Researcher: The target is a STAS-like domain-containing protein from Alphaproteobacteria.

Target sequence: MNTVVFSIAKDFSPHPGPRYAKQGANSGESLRQHLMKILRDHPTKLLIDLDGTKGIGSSFLDEAFGGLVRSEHMSKNDLLNCFEFRSTLDPSYIVEIIDSINRAEPAATH

Starting antibody Fv, numbered sequentially along each chain: VH: QVQLVQSGAEVKKPGSSVKVSCKASGGSLRLYIISWVRQAPGQGLEWMGGIVPMLDVTNYAQKFQGRVTITADESTSTAYMELSSLRSEDTAVYYCARGTLFLNLGFDIWGQGTMVTVSS VL: DIQMTQSPSTLSASVGDRVTITCRASRDISSYLAWYQQKPGKAPKLLIYLASTLQSGVPSRFSGSGSGTEFTLTISSLQPDDFATYYCQQQYNRLLLTFGGGTKVEIK

Co-folded model of the target and the binder:
Amino acid sequence: MNTVVFSIAKDFSPHPGPRYAKQGANSGESLRQHLMKILRDHPTKLLIDLDGTKGIGSSFLDEAFGGLVRSEHMSKNDLLNCFEFRSTLDPSYIVEIIDSINRAEPAATH
Amino acid sequence: QVQLVQSGAEVKKPGSSVKVSCKASGGSLRLYIISWVRQAPGQGLEWMGGIVPMLDVTNYAQKFQGRVTITADESTSTAYMELSSLRSEDTAVYYCARGTLFLNLGFDIWGQGTMVTVSS
Amino acid sequence: DIQMTQSPSTLSASVGDRVTITCRASRDISSYLAWYQQKPGKAPKLLIYLASTLQSGVPSRFSGSGSGTEFTLTISSLQPDDFATYYCQQQYNRLLLTFGGGTKVEIK
Repeated sequence: MNTVVFSIAKDFSPHPGPRYAKQGANSGESLRQHLMKILRDHPTKLLIDLDGTKGIGSSFLDEAFGGLVRSEHMSKNDLLNCFEFRSTLDPSYIVEIIDSINRAEPAATH
Repeated sequence: QVQLVQSGAEVKKPGSSVKVSCKASGGSLRLYIISWVRQAPGQGLEWMGGIVPMLDVTNYAQKFQGRVTITADESTSTAYMELSSLRSEDTAVYYCARGTLFLNLGFDIWGQGTMVTVSS
Repeated sequence: DIQMTQSPSTLSASVGDRVTITCRASRDISSYLAWYQQKPGKAPKLLIYLASTLQSGVPSRFSGSGSGTEFTLTISSLQPDDFATYYCQQQYNRLLLTFGGGTKVEIK
């Protein structure tokens, strides 16, 4: 099993957009849906590379990664084992991602 | 520049508990995994458990489940490991170690170790 | 749990020898493996992470290789400072870590 590198700039968009797909292109919601498809198709670790974009908004990061807990029902443990993050040019993105995961409330399950 | 400074050696009776502290000096516990590793005399390294303080996520090795509690206080940059129902075979040096939460760069900073002796 | 089997448990060698230590994981751990050196009375010291990346300040005579389930630590020319015990550690499951049993490198 190998780590799959996913570059937001190269594999998604150098211009990450708004929170939701209905608000515009390249949304955090759209990124989240892409990442979930990759994980469903391939049991792997994903290294998310945040370098190389023209800037990433807090609402984009919250929907892409906080949404893994809220909408995709991933536990924090699963997230910590499925994802790696790299942001060497702006390490604050990693802090924002972790804050978003920490704040996220899982949906109720039955 | 960052150091992990552990509390001093302890001598304990069987059946009691011990709580070892691990303070990050010159840095923070945020964005890190803090692990506790013990080493009985003449033996190898044994992982006991770890904590991700920012996410309040803990996990323990099955051998210690129910006897170990690992906590952290981000305001003092201090992690704690408490081991209860001590037995003579718990005599060991107990280490704390720090690793990055992501990028998996190993445990680059270790505490000096705390000797815990359990004897009647 | 991911079990790590390390061999040999003890190795006798002379200064200048090439030393090879192996570590086997019970399942595929990709390249998520670290090597540590420990001297008596001291905490372990990180030598190598991600199977083959040398930690800053570690002499170039140390090297690591492998992926999946089999890994090696090599010391190309053993020095007096290298007589120590060496441990591998899987880092694939970052919330449930395991060490190999250790390899003590002794003077012949």

All structures and binding outcomes here are computed predictions, not measurements.

In the model, does swapping VH Phe102 to Arg, in CDR-H3, tighten or loosen the complex?

Modeller: It loosens the predicted complex. Phe102 rests against the target's Leu80, Phe85 and Ile98, whereas the Arg variant has no reliable pose. That greasy patch probably suits a ring better than a charge.

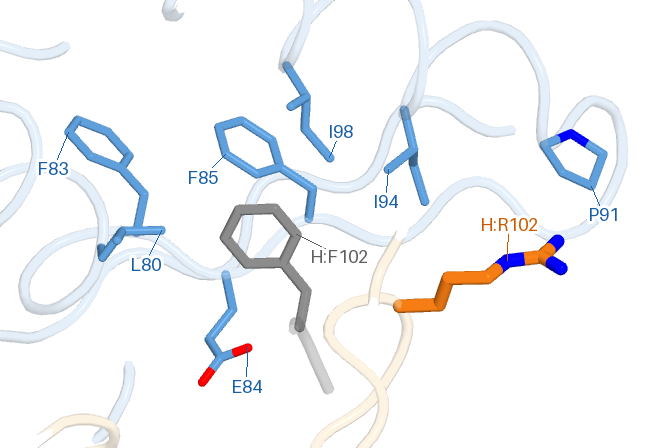
VH Phe102 to Arg, overlaid on the earlier pose near Leu80, Phe85 and Ile98, with the old side chain gray, the new one orange and target residues blue. These views use one predicted model apiece and draw its polar contacts as dashes; the text follows the consensus of the predictions, so the two can differ.

Researcher: What's the verdict on VL Tyr92 to Leu, in CDR-L3?

Modeller: Unfavourable, with much weaker predicted binding. Tyr92 lies against the target's Met1 and Lys45, and its backbone hydrogen-bonds to Lys45. With Leu, the binder cannot be placed confidently. Perhaps the flat ring supports those long side chains better.

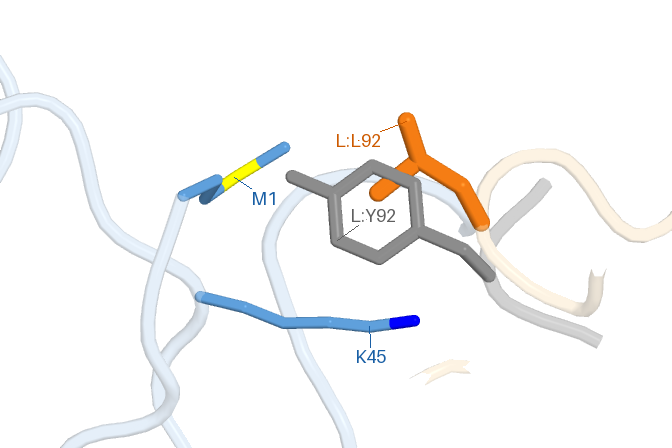
VL Tyr92 to Leu, beside the target's Met1 and Lys45.

Researcher: Is VH Phe102 to Tyr predicted to bind more strongly or weakly than the best design so far?

Modeller: Much more strongly, so we carry it forward. The ring keeps the target's Phe85, trades Leu80 and Ile98 for Ile94, and the residue gains a backbone-to-backbone hydrogen bond with Phe85. New hydrogen bonds also join VH Asn104 to Glu84, VL Ser30 to Asn2 and VL Asn93 to Asn81, though VH Leu31 loses Val95. The added hydroxyl has no evident partner, so the benefit may come from reseating the loop against the target's strand.

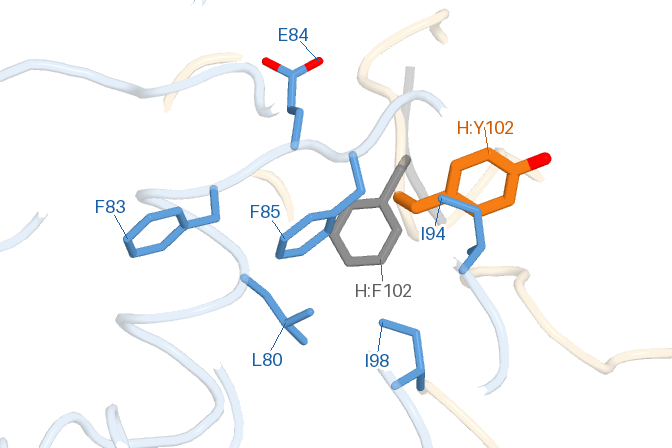
VH Phe102 to Tyr, with the target's Glu84, Phe85, Ile94 and Ile98.

Researcher: Quick check on VH Leu55 to Tyr, in CDR-H2, with VL Tyr32 to Thr, in CDR-L1: gain, loss or wash?

Modeller: A large predicted loss. Leu55 nestles among the target's Leu80, Ile98, Ile101 and Asn102, while Tyr32 hydrogen-bonds to Thr3 and leans on Lys45. No dependable pose remains. Tyr might crowd the first site, or Thr fall short of the second.

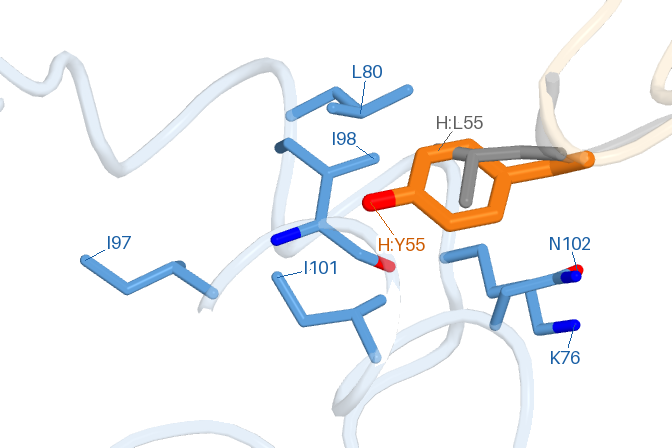
VH Leu55 to Tyr, overlaid on the earlier pose near the target's Leu80, Ile98, Ile101 and Asn102.

Researcher: Does VH Val57 to Glu, in CDR-H2, tighten or loosen the modelled complex?

Modeller: It loosens it greatly. Val57 touches the target's Lys76, so a salt bridge might seem likely, but the Glu variant's placement is uncertain. A compact nonpolar side chain may simply fit better here.

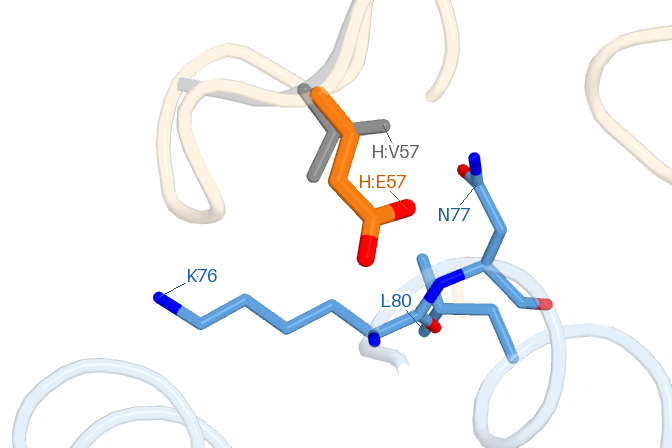
VH Val57 to Glu, overlaid on the earlier pose near the target's Lys76, Asn77 and Leu80.

Researcher: And the verdict on VL Tyr92 to Arg?

Modeller: Strongly unfavourable for predicted binding. Arg touches the target's Met1 and hydrogen-bonds to its backbone, but both Lys45 contacts go. Elsewhere, VL Tyr32 gains a hydrogen bond to Glu84, yet VH Tyr102 stops packing against Phe85 and VH Leu55 leaves Ile98. Repulsion from Lys45 may contribute, but neutral Leu also fares badly, suggesting that the ring matters.

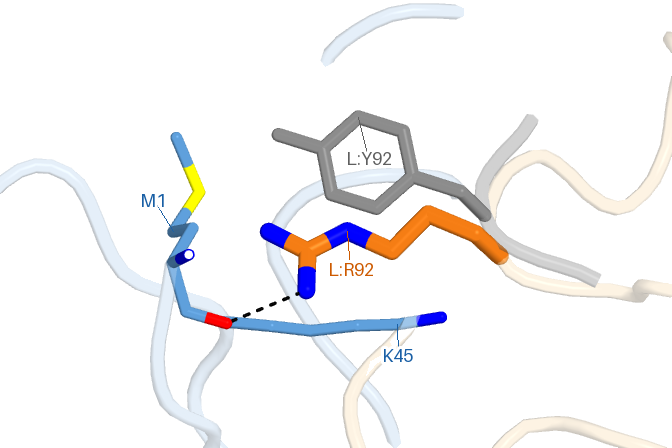
VL Tyr92 to Arg, beside the target's Met1 and Lys45.

Researcher: Does VH Leu55 to Tyr with VL Arg94 to Leu, in CDR-L3, make a stronger or weaker binder?

Modeller: Much weaker, the model predicts. The binder docks differently, with Tyr55 against the target's Glu84, Phe85, Ile94 and Ile98. VL position 94 gives up hydrogen bonds with Leu80 and Asn81 and lands on Asn102. The new contacts apparently don't compensate for the old arrangement.

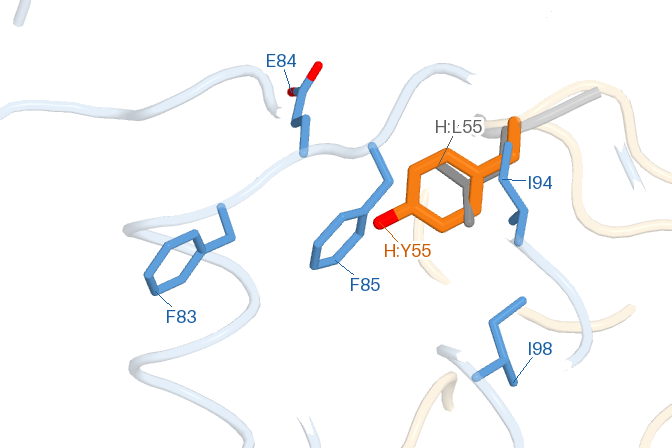
VH Leu55 to Tyr, with the old binder overlaid on the new pose near the target's Glu84, Phe85, Ile94 and Ile98.

Researcher: VH Leu55 to Tyr with VL Asn93 to Gln, in CDR-L3: gain, loss or wash?

Modeller: A large computed loss. The pose shifts, putting Tyr55 on that same patch. Asn93's hydrogen bond to the target's Asn81 disappears, and Gln only grazes Asp99 and Arg103. Tyr55 is the common suspect, although it never appears alone.

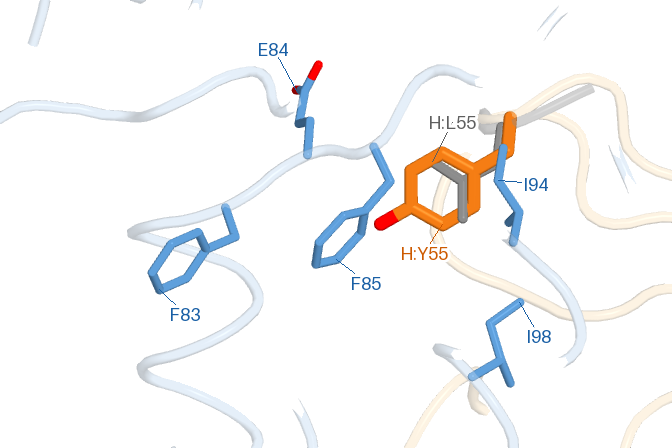
VH Leu55 to Tyr, with the old binder overlaid on the new pose beside the target's Phe85, Ile94 and Ile98.

Researcher: Does VH Met54 to Phe, in CDR-H2, with VL Arg94 to Thr tighten or loosen things?

Modeller: The predicted complex is far looser, with no trustworthy pose. Flexible Met54 lies on the target's helix at Ile98, where a rigid ring may fit poorly. Thr also lacks Arg94's reach to the Leu80 backbone. Either swap could be responsible.

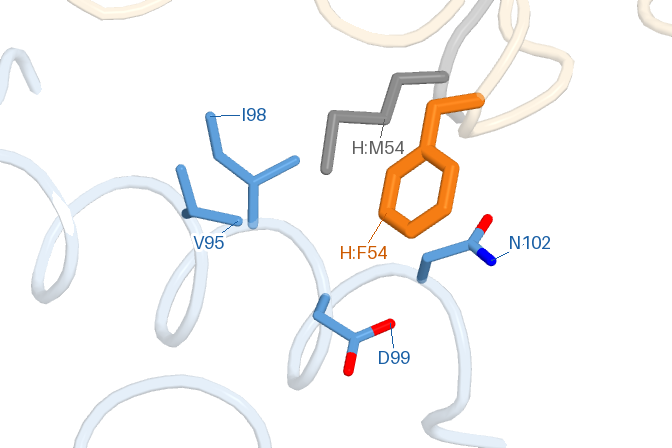
VH Met54 to Phe, near the target's Val95, Ile98, Asp99 and Asn102.

Researcher: What's the verdict on VH Val57 to Leu with VL Arg94 to Tyr?

Modeller: Unfavourable, with far weaker modelled binding. Val57's contact with the target's Lys76 and Arg94's bonds with Leu80 and Asn81 give way to an unresolved pose. Both replacements change shape, and the effects can't be separated.

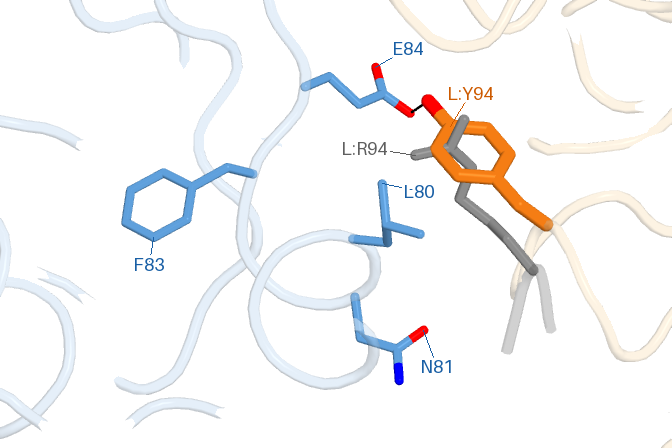
VL Arg94 to Tyr, near the target's Leu80, Asn81, Phe83 and Glu84.

Researcher: Is VH Asn104 to Gly, in CDR-H3, stronger or weaker than the best design so far?

Modeller: Far weaker in the prediction, and the docking is uncertain. Asn104 bonds to the target's Glu84 through its backbone, which Gly retains, so the contacts don't explain this. Gly may make the loop too flexible.

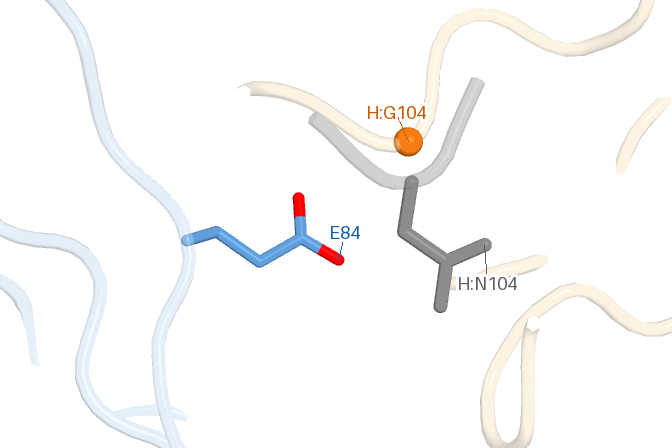
VH Asn104 to Gly, beside the target's Glu84.

Researcher: VH Leu55 to Glu with VH Asn59 to Trp, both in CDR-H2: gain, loss or wash?

Modeller: A large predicted loss, without a credible pose. Glu brings charge to Leu55's mostly nonpolar site, which is probably costly. Asn59 only brushes the target's Asn77, but bulky Trp could also interfere.

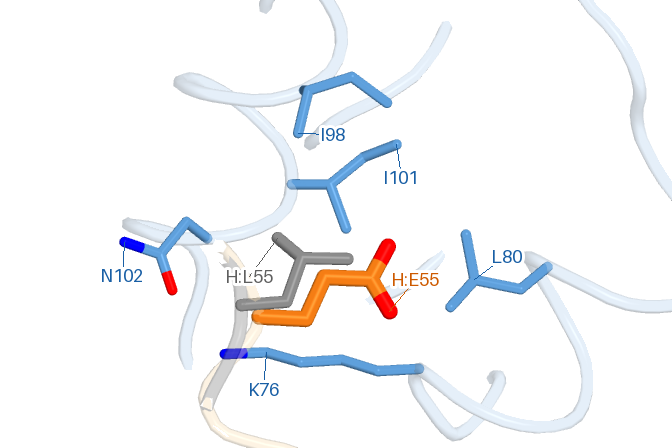
VH Leu55 to Glu, overlaid on the earlier pose near the target's Leu80, Ile98 and Ile101.

Researcher: Does VH Val57 to Arg with VL Ser30 to Asn, in CDR-L1, tighten or loosen the modelled complex?

Modeller: It loosens it sharply, leaving no clear placement. Arg would put positive charge near the target's Lys76, where Val sits, while Asn might disturb Ser30's hydrogen bonds to Met1 and Asn2. Neither effect is isolated.

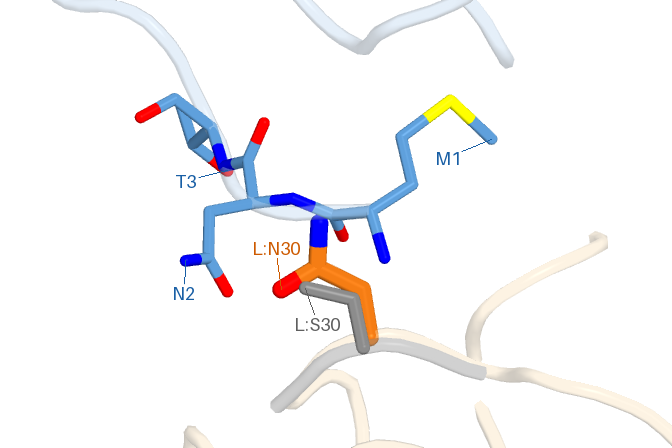
VL Ser30 to Asn, overlaid on the earlier pose near the target's Met1, Asn2 and Thr3.

Researcher: What's the verdict on VH Met54 to Val with VL Asn93 to Arg?

Modeller: Favourable: predicted binding improves, and both swaps stay. Val keeps Met's contact with the target's Ile98, while Arg93 merely skims Asn81, losing Asn's hydrogen bond. VL Tyr32 gains a bond to Glu84 and VL Arg94 settles against Asn81, but VH Leu55 leaves Ile98, and bonds to Asn2 and Leu80 go. These mixed changes don't clearly explain the gain.

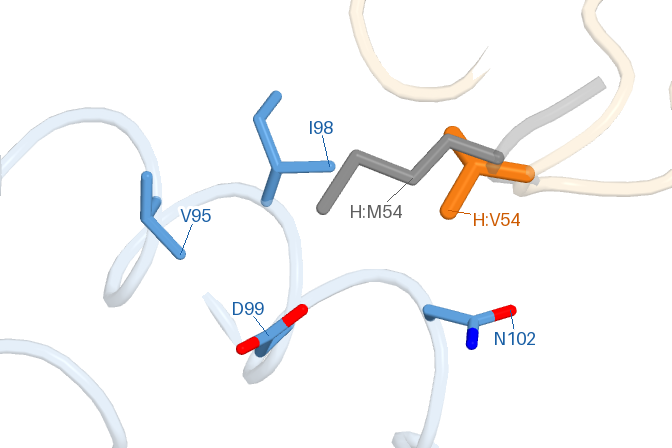
VH Met54 to Val, near the target's Val95, Ile98 and Asp99.

Researcher: Is VH Val54 to Arg with VL Ser30 to Leu stronger or weaker than the best design so far?

Modeller: Stronger, by prediction, so both are kept. Arg54 preserves the contact with the target's Ile98 and adds a salt bridge to Asp99, plausibly suiting a spot where nonpolar surface meets an acid. Leu30 replaces Ser's hydrogen bond to Met1 with packing against Met1 and Asn2. VL Tyr32 now also lies against Glu84, while VL Asp28 loses its bond to Met1. Either swap, or both, could account for the gain.

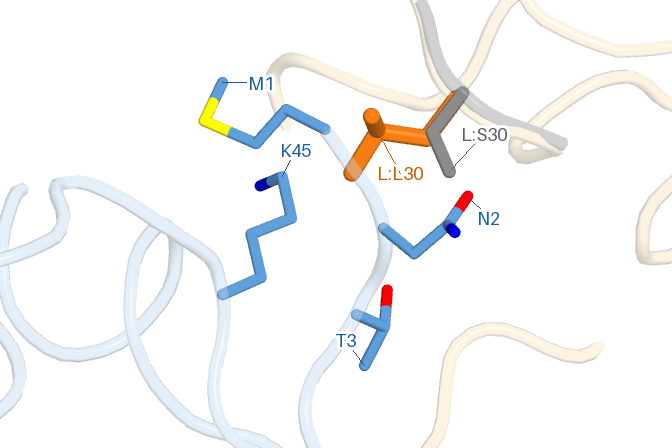
VL Ser30 to Leu, near the target's Met1, Asn2, Thr3 and Lys45.

Researcher: Which design is best overall?

Modeller: That one, with a confident modelled interface and far better predicted binding than the start. It carries VH Met54 to Arg, VH Phe102 to Tyr, VL Ser30 to Leu and VL Asn93 to Arg.

Final sequences: VH: QVQLVQSGAEVKKPGSSVKVSCKASGGSLRLYIISWVRQAPGQGLEWMGGIVPRLDVTNYAQKFQGRVTITADESTSTAYMELSSLRSEDTAVYYCARGTLYLNLGFDIWGQGTMVTVSS VL: DIQMTQSPSTLSASVGDRVTITCRASRDILSYLAWYQQKPGKAPKLLIYLASTLQSGVPSRFSGSGSGTEFTLTISSLQPDDFATYYCQQQYRRLLLTFGGGTKVEIK

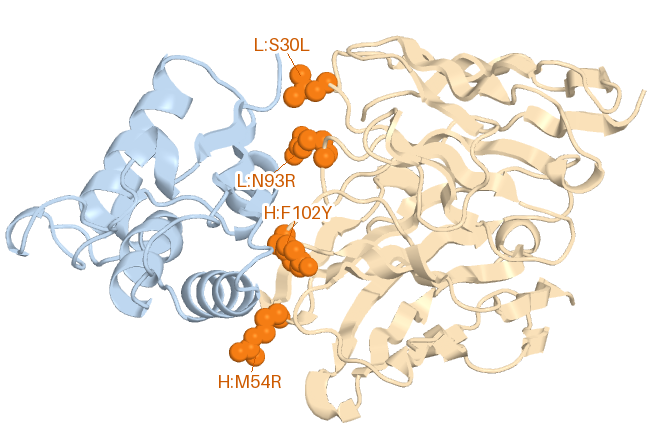
The final complex, with the target pale blue, the binder pale orange and side chains differing from the start as orange spheres.

Researcher: What does this target want from a binder?

Modeller: The predictions favour nonpolar cover over its Leu80, Phe85, Ile94, Ile98 and Ile101, with polar contacts around the edges. The clearest preference is Tyr at VH 102, against Phe85 and Ile94, with Asn at VH 104 bonding to Glu84. VL 92 favours Tyr against Lys45, and VH 57 favours Val.

Paired swaps give softer support for Leu at VH 55, Tyr at VL 32, Arg at VL 94, Leu at VL 30 against the target's N-terminus, and Arg at VH 54, which joins VH Arg30 in pairing with Asp99.

The predictions argue against Arg at VH 102, Glu at VH 57, Gly at VH 104 and losing the ring at VL 92, and, less firmly, against bulk or charge at VH 55.